# Fitting a minibinder to a LuxR-family regulator

The starting design, a 94-residue minibinder, lays a strand and two helices against a LuxR-family two-component transcriptional regulator from Enterobacteriaceae.

Target: MKPTSVIIMDTHPIIRMSIEVLLQKNSELQIVLKTDDYRITIDYLRTRPVDLIIMDIDLPGTDGFTFLKRIKQIQSTVKVLFLSSKSECFYAGRAIQAGANGFVSKCNDQNDIFHAVQMILSGYTFFPSETLNYIKAINVVRIVQRSLCYLIVK

Starting binder: SLPHANFFQNKNEILAQYKDVDGKRREVRLKKKDFGGKATPMLVHMAIILVEAKKEYGMSDEEFNKIVDEVARELVKDEEKEVFYEIVKFILSQ

This is the structural model for those sequences.
């Protein structure tokens, strides 16, 4: 069976290394490229198939969402997992609209990154609850609290 | 408190993974065809919030149902209300 090919794109060598160590839990994954240079990735994609790109959403020199569009134009089947420095869903709506397969904060549990990778490769998209309609979720909590306050008084 | 959940979905199903109010890890799996293809991660998340609140505050079924009705009235589209109640019932049974 052919190894699943993965590209890691992040400007921080420690982040690239941490992801590499994490992915080594699955021997069927092969990291074929680690880079911070989008041009190297584009050149690679033009000549070699890739299954997954794990990439920093804040790559210098390009907008990560514009780059995602270009990646998908070269290889429409490649899956993309965005990593973000922020723990909140600030970019998640744009990531979904741009066609990303998942979104994870770098600040969260590293097991979330590994789990997201496994699920995305199995055909799922992955988005944490913070990427949903957060105002609606908060309003559910507010209705519960309001109603409980009323019930307690009675 | 707002429960954090990780949502995974494909064409056929929604998986939600979260920690309940007792800190126990939970996974719920909803087959989209069982909900008329209308289940969404947002509706599932709302249901999880409600069910976990029921457990956390020890609500009676009557108290819980009144709160579910108010959430449905204020926050759920008319065409989604039936499936929302089905999702709440399903999550509650897990």
């Amino acid at each position: 069976m052919k190894p699943t090919s993965v590209i890691i794109m992040d400007t921080h060598p420690i982040i690239r290394m941490s992801i590499e160590v994490l992915l080594q839990k699955n021997s069927e994954l092969q990291i074929v490229l680690k880079t911070d240079d989008y041009r190297i990735t584009i050149d690679y994609l033009r000549t070699r198939p890739v299954d997954l790109i794990i990439m920093d959403i804040d790559l210098p020199g390009t907008d990560g969402f514009t780059f995602l569009k270009r990646i998908k134009q070269i290889q429409s089947t490649v899956k993309v997992l965005f990593l973000s420095s922020k723990s909140e869903c600030f970019y998640a709506g744009r990531a979904i609209q741009a066609g990303a397969n998942g979104f994870v904060s770098k600040c969260n549990d590293q097991n979330d990154i590994f789990h997201a990778v496994q699920m995305i490769l199995s055909g799922y998209t992955f988005f944490p609850s913070e990427t949903l309609n957060y105002i609606k979720a908060i309003n559910v909590v507010r209705i519960v609290q309001r109603s409980l306050c009323y019930l307690i008084v009675k | 408190s707002l429960p954090h959940a990780n949502f995974f979905q494909n064409k056929n199903e929604i998986l939600a993974q979260y920690k309940d109010v007792d800190g126990k890890r939970r996974e719920v799996r909803l087959k989209k065809k069982d909900f008329g293809g209308k289940a969404t991660p947002m509706l599932v998340h709302m249901a999880i919030i409600l069910v976990e609140a029921k457990k956390e505050y020890g609500m009676s079924d009557e108290e819980f149902n009144k709160i579910v009705d108010e959430v449905a009235r204020e926050l759920v589209k008319d065409e989604e209300k039936e499936v929302f109640y089905e999702i709440v019932k399903f999550i509650l049974s897990q």

The binder's first strand pairs with the target strand running through Thr125 and Phe127. Its first two helices cover the target helix bearing Val140, Ile143, Val144 and Leu148. All structures and outcomes here are model predictions, not measurements. Each trial mutates the template, the best binder so far.

## The interface rim

Problem 1. Suppose His4Pro, Met42Leu, Tyr85Lys and Glu86Lys are introduced. What happens to binding?

Solution. It would probably weaken, so the template stays. In the opening loop, proline cannot keep His4's hydrogen bond to target Glu130. In the first helix, Leu42 only grazes target Lys136, whereas methionine rests on Asn133, Lys136 and Ala137. Positions 85 and 86 make no lasting contact.

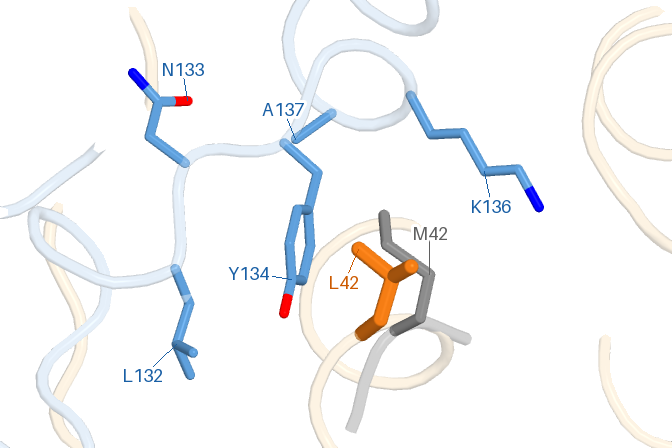
Met42Leu near target Asn133, Lys136 and Ala137, with the old side chain gray, the new orange and target residues blue. Only one of the repeated predictions is pictured each time, with dashes for its possible hydrogen bonds; the text follows the consensus of the predictions, so the two can differ.

Problem 2. Can the Gln17Glu, Tyr57Phe variant out-bind the template?

Solution. Yes, in the prediction, and it becomes the template. Second-strand Glu17 keeps the hydrogen bond to target His115, and first-helix Phe57 still meets target Leu148. A charged acceptor may suit the histidine, and a ring without a hydroxyl the leucine.

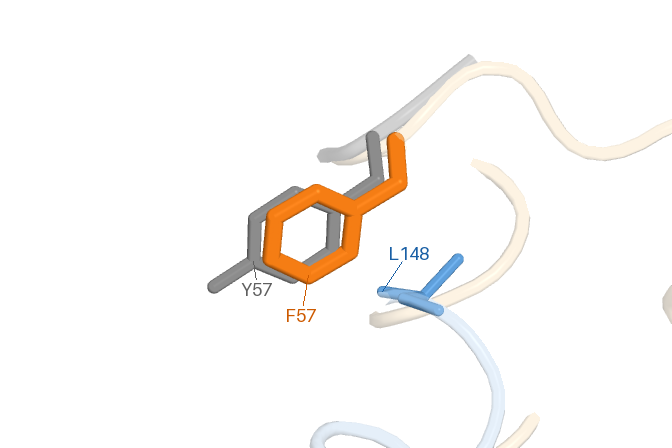
Tyr57Phe beside target Leu148.

Problem 3. Is binding better after His4Gln and Asn6Arg, or not?

Solution. It is predicted to be far worse, and both are dropped. His4 bonds to target Glu130 and Asn6 lies against target Phe126, but the variant has no reliable pose, so its contacts cannot explain why.

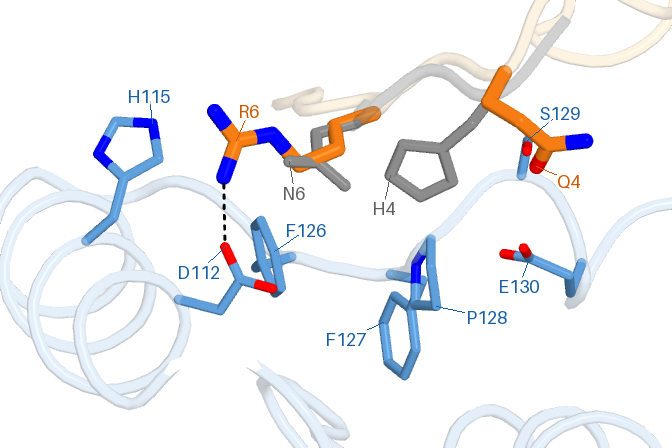
His4Gln and Asn6Arg, with target Asp112, Phe126 and Glu130.

Problem 4. Will Glu17Ile and Glu74Ile let the binder engage more strongly?

Solution. No, the model expects weaker engagement, and both glutamates stay. Ile17 loses the bond to target His115. Second-helix Ile74 still touches target Ile143 but forfeits the salt bridge to Arg146. These polar partners apparently want polar side chains.

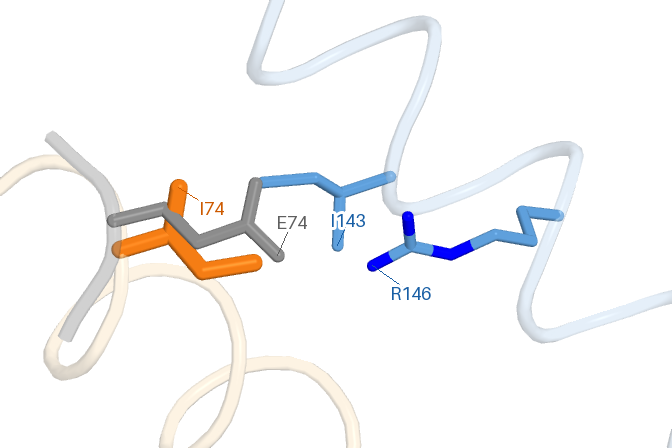
Glu74Ile beside target Ile143 and Arg146.

## The helices and the paired strand

Problem 5. Is binding diminished in the Met42Leu, His45Tyr variant?

Solution. No, it is predicted to be enhanced, giving a new template. Leu42 retains only target Asn133, while nearby Tyr45 keeps target Ser129 and Leu132 and also reaches Ala137. The larger ring may fill room that leucine leaves, though neither mutation is tested alone.

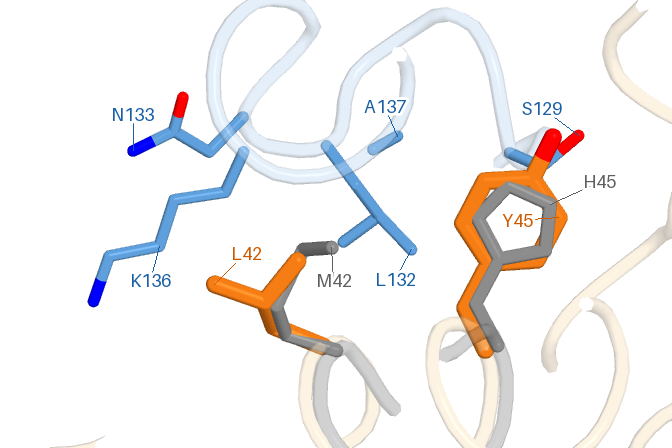
Met42Leu and His45Tyr, with target Ser129, Leu132, Asn133 and Ala137.

Problem 6. Predict the effect of Leu42Phe and Leu75Arg on complex formation.

Solution. It is predicted to be strongly disfavoured, so the template stands. Phe42 shifts from target Asn133 to Leu132, Lys136 and Ala137. At the second helix's end, Arg75 loses target Val140 and the backbone hydrogen bond to Lys136. A positive charge may sit poorly between that valine and lysine.

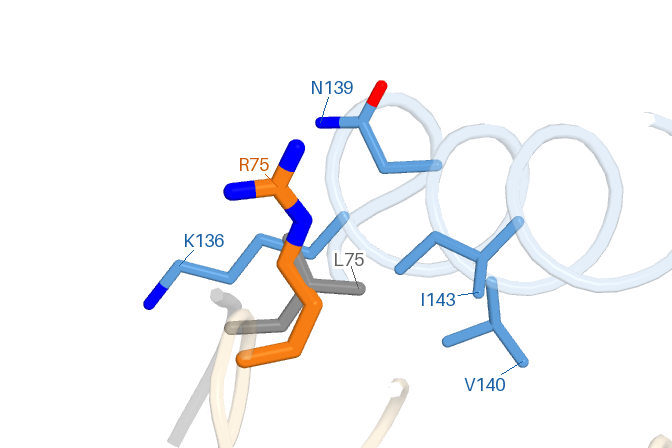
Leu75Arg among target Lys136, Asn139, Val140 and Ile143.

Problem 7. Suppose Phe8Met, Gln9Val, Pro41Ala and Leu42Arg are introduced. How does binding respond?

Solution. It would likely improve, and all four carry forward. Met8 gives up target His115 but keeps Met119, Tyr124 and Phe126. Val9, a good strand former, pairs with target Thr125. In the first helix, Ala41 touches target Leu132 as well as Phe127, while Arg42 hardly makes contact. A better-seated strand is one possible explanation.

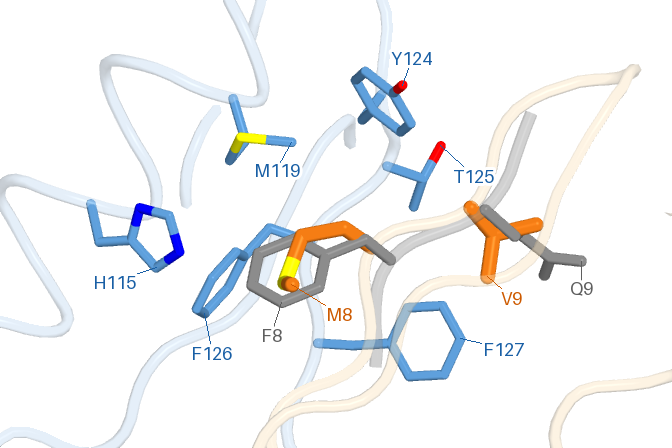
Phe8Met and Gln9Val, with target Met119, Tyr124, Thr125, Phe126 and Phe127.

Problem 8. Can the Glu13Phe, Glu63Tyr variant out-bind the template?

Solution. No, the prediction is roughly a tie, so neither is kept. Second-strand Phe13 loses the hydrogen bond to target Tyr124. Second-helix Tyr63 keeps target Leu151 and adds bonds to the backbone of Ser147 and Leu148. Loss and gain may cancel.

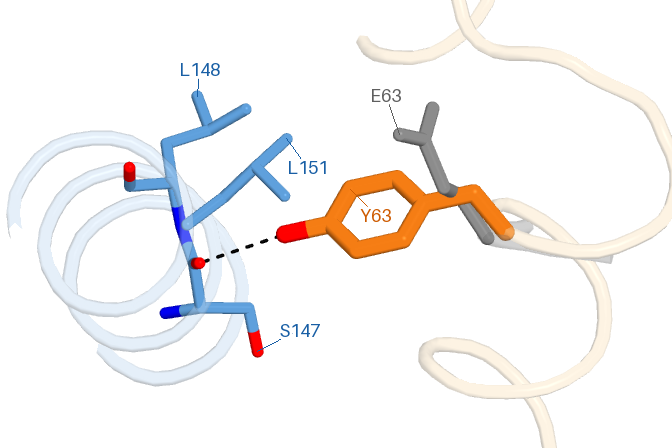
Glu63Tyr beside target Ser147, Leu148 and Leu151.

Problem 9. Is binding better after Leu2Trp and Met8Trp, or not?

Solution. It is computed to be much worse, and the template holds. In the opening loop, Trp2 leaves target Tyr134 and Ala137, keeping Val141 and reaching Val144. Trp8 adds target His115, but binder Glu17 loses its bond there, as does binder Asn6 to target Asp112. The bulky rings may displace their neighbours.

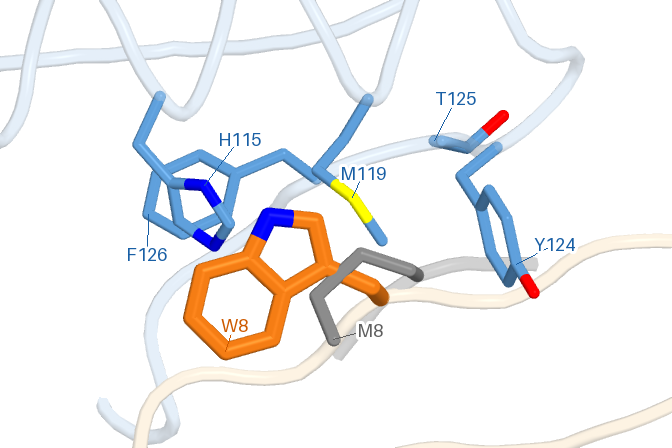
Met8Trp among target His115, Met119, Tyr124 and Phe126.

Problem 10. Will Ile49Met and Leu75Tyr let the binder engage more strongly?

Solution. No, less strongly in the model, so both are discarded. First-helix Met49 still covers target Ala137 and Val140. Tyr75 keeps leucine's packing but, like arginine, loses the backbone bond to target Lys136, suggesting that larger residues fit poorly here.

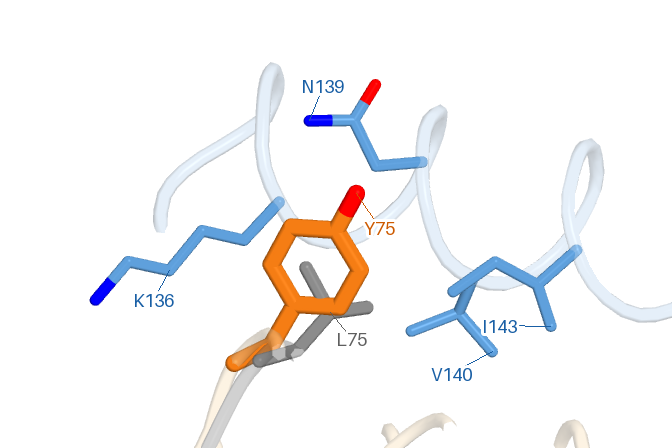
Leu75Tyr among target Lys136, Asn139, Val140 and Ile143.

Problem 11. Is binding diminished in the Leu2Trp, Met8Phe variant?

Solution. Yes, sharply in the prediction, and the template is unchanged. Phe8 regains target His115, while Trp2 again abandons target Tyr134 and Ala137. Because earlier templates carry Phe8, Trp2 is the likelier cause.

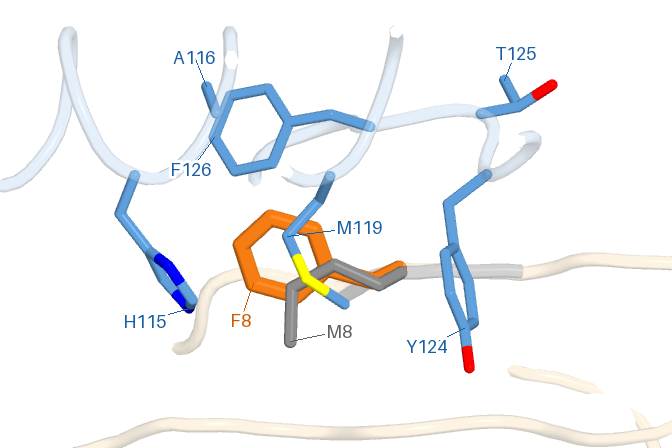
Met8Phe among target His115, Met119, Tyr124 and Phe126.

## Around target Phe127 and Asn133

Problem 12. Predict the effect of Glu13Trp and Ala41Gly on complex formation.

Solution. It is predicted to be disfavoured, so neither carries forward. Trp13 loses the bond to target Tyr124. Gly41 loses target Phe127 and scarcely reaches Leu132; removing the methyl group may leave a gap and loosen the helix.

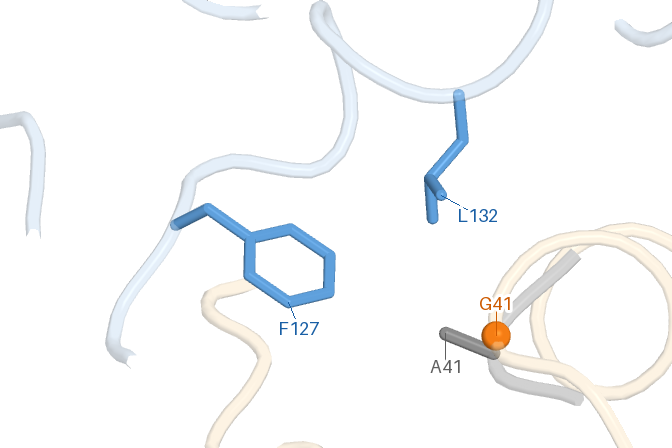
Ala41Gly beside target Phe127 and Leu132.

Problem 13. Suppose Arg42Gln and Glu63Asn are introduced. What happens to binding?

Solution. It would likely improve, and this variant becomes the template. Where arginine only brushes the surface, Gln42 rests on target Asn133 and hydrogen-bonds to its backbone, a plausible benefit. Asn63 keeps target Leu151.

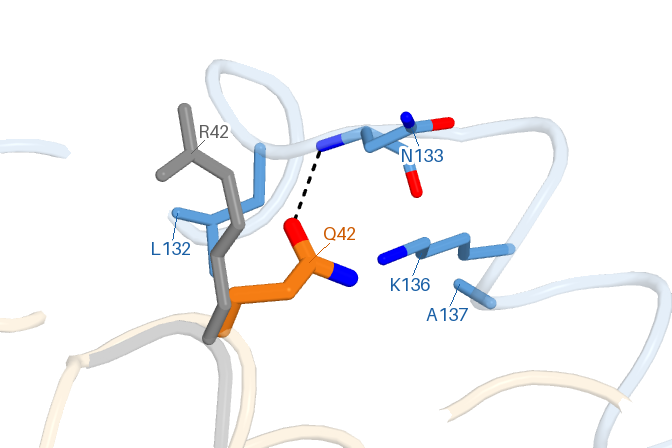
Arg42Gln near target Leu132 and Asn133.

Problem 14. Can the Phe7Asp, Met46Glu variant out-bind the template?

Solution. No, it is predicted to fall far short and is set aside. First-strand Phe7 nestles against target Phe127, Ser129 and Leu132, and first-helix Met46 against target Val140. The variant has no dependable pose, probably because charges are costly to bury on these largely nonpolar surfaces.

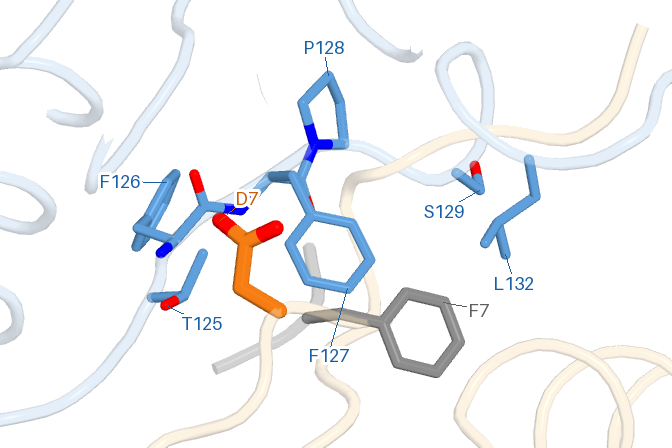
Phe7Asp laid onto the template's pose, with target Phe127, Ser129 and Leu132.

Problem 15. Is binding better after Gln42Met and Asn63Phe, or not?

Solution. It is predicted to be about the same, so the template remains. Met42 trades the bond to target Asn133 for added packing on Lys136 and Ala137. Phe63 extends beyond target Leu151 to Ser147 and Leu148. More contact need not mean a better design.

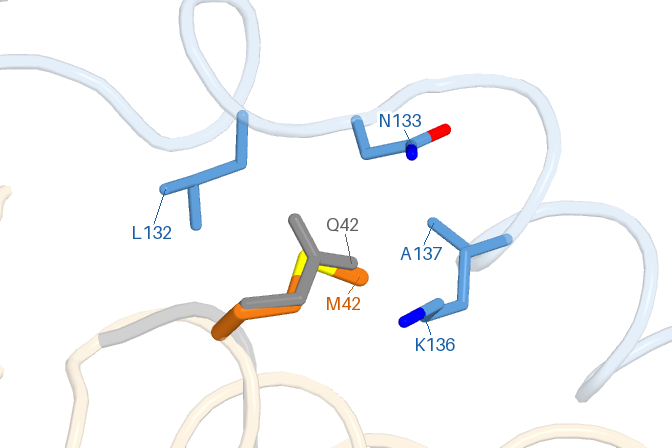
Gln42Met near target Asn133, Lys136 and Ala137.

## The whole interface

The best design comes from trial 13 and is predicted to bind far better than the start. It carries Phe8Met, Gln9Val, Gln17Glu, Pro41Ala, Met42Gln, His45Tyr, Tyr57Phe and Glu63Asn.

Final binder: SLPHANFMVNKNEILAEYKDVDGKRREVRLKKKDFGGKATAQLVYMAIILVEAKKEFGMSDENFNKIVDEVARELVKDEEKEVFYEIVKFILSQ

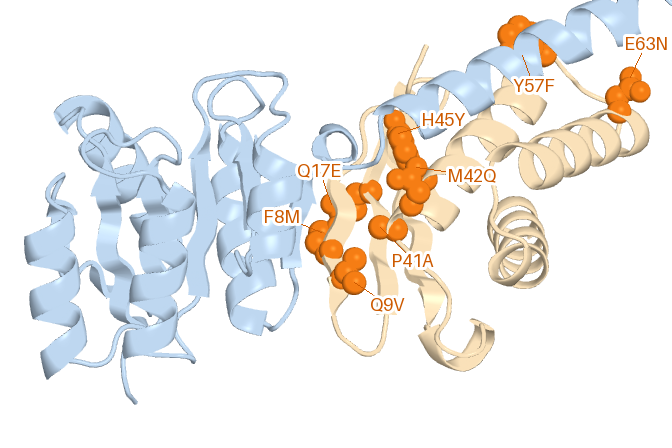
The final complex, with the target pale blue, the binder pale orange and side chains that differ from the start as orange spheres.

Although mutations always come in groups, the predictions favour a nonpolar core with polar partners at its rim. Binder Phe7 and Val9 pair with the target strand, Met8 covers target Met119, Tyr124 and Phe126, and Ala41 meets target Phe127. Binder Leu2, Tyr45, Met46, Ile49, Phe57 and Leu75 supply hydrophobic packing along the target helix.

At the rim, the predictions favour binder His4 for target Glu130, Asn6 for Asp112, Glu13 for Tyr124, Glu17 for His115 and Glu74 for Arg146. Binder positions 42 and 63 accept both polar and nonpolar residues. The changes to avoid are charges at binder positions 7 and 46, bulkier residues at 2 and 75, glycine at 41, and hydrophobic replacements that give up the rim's polar bonds.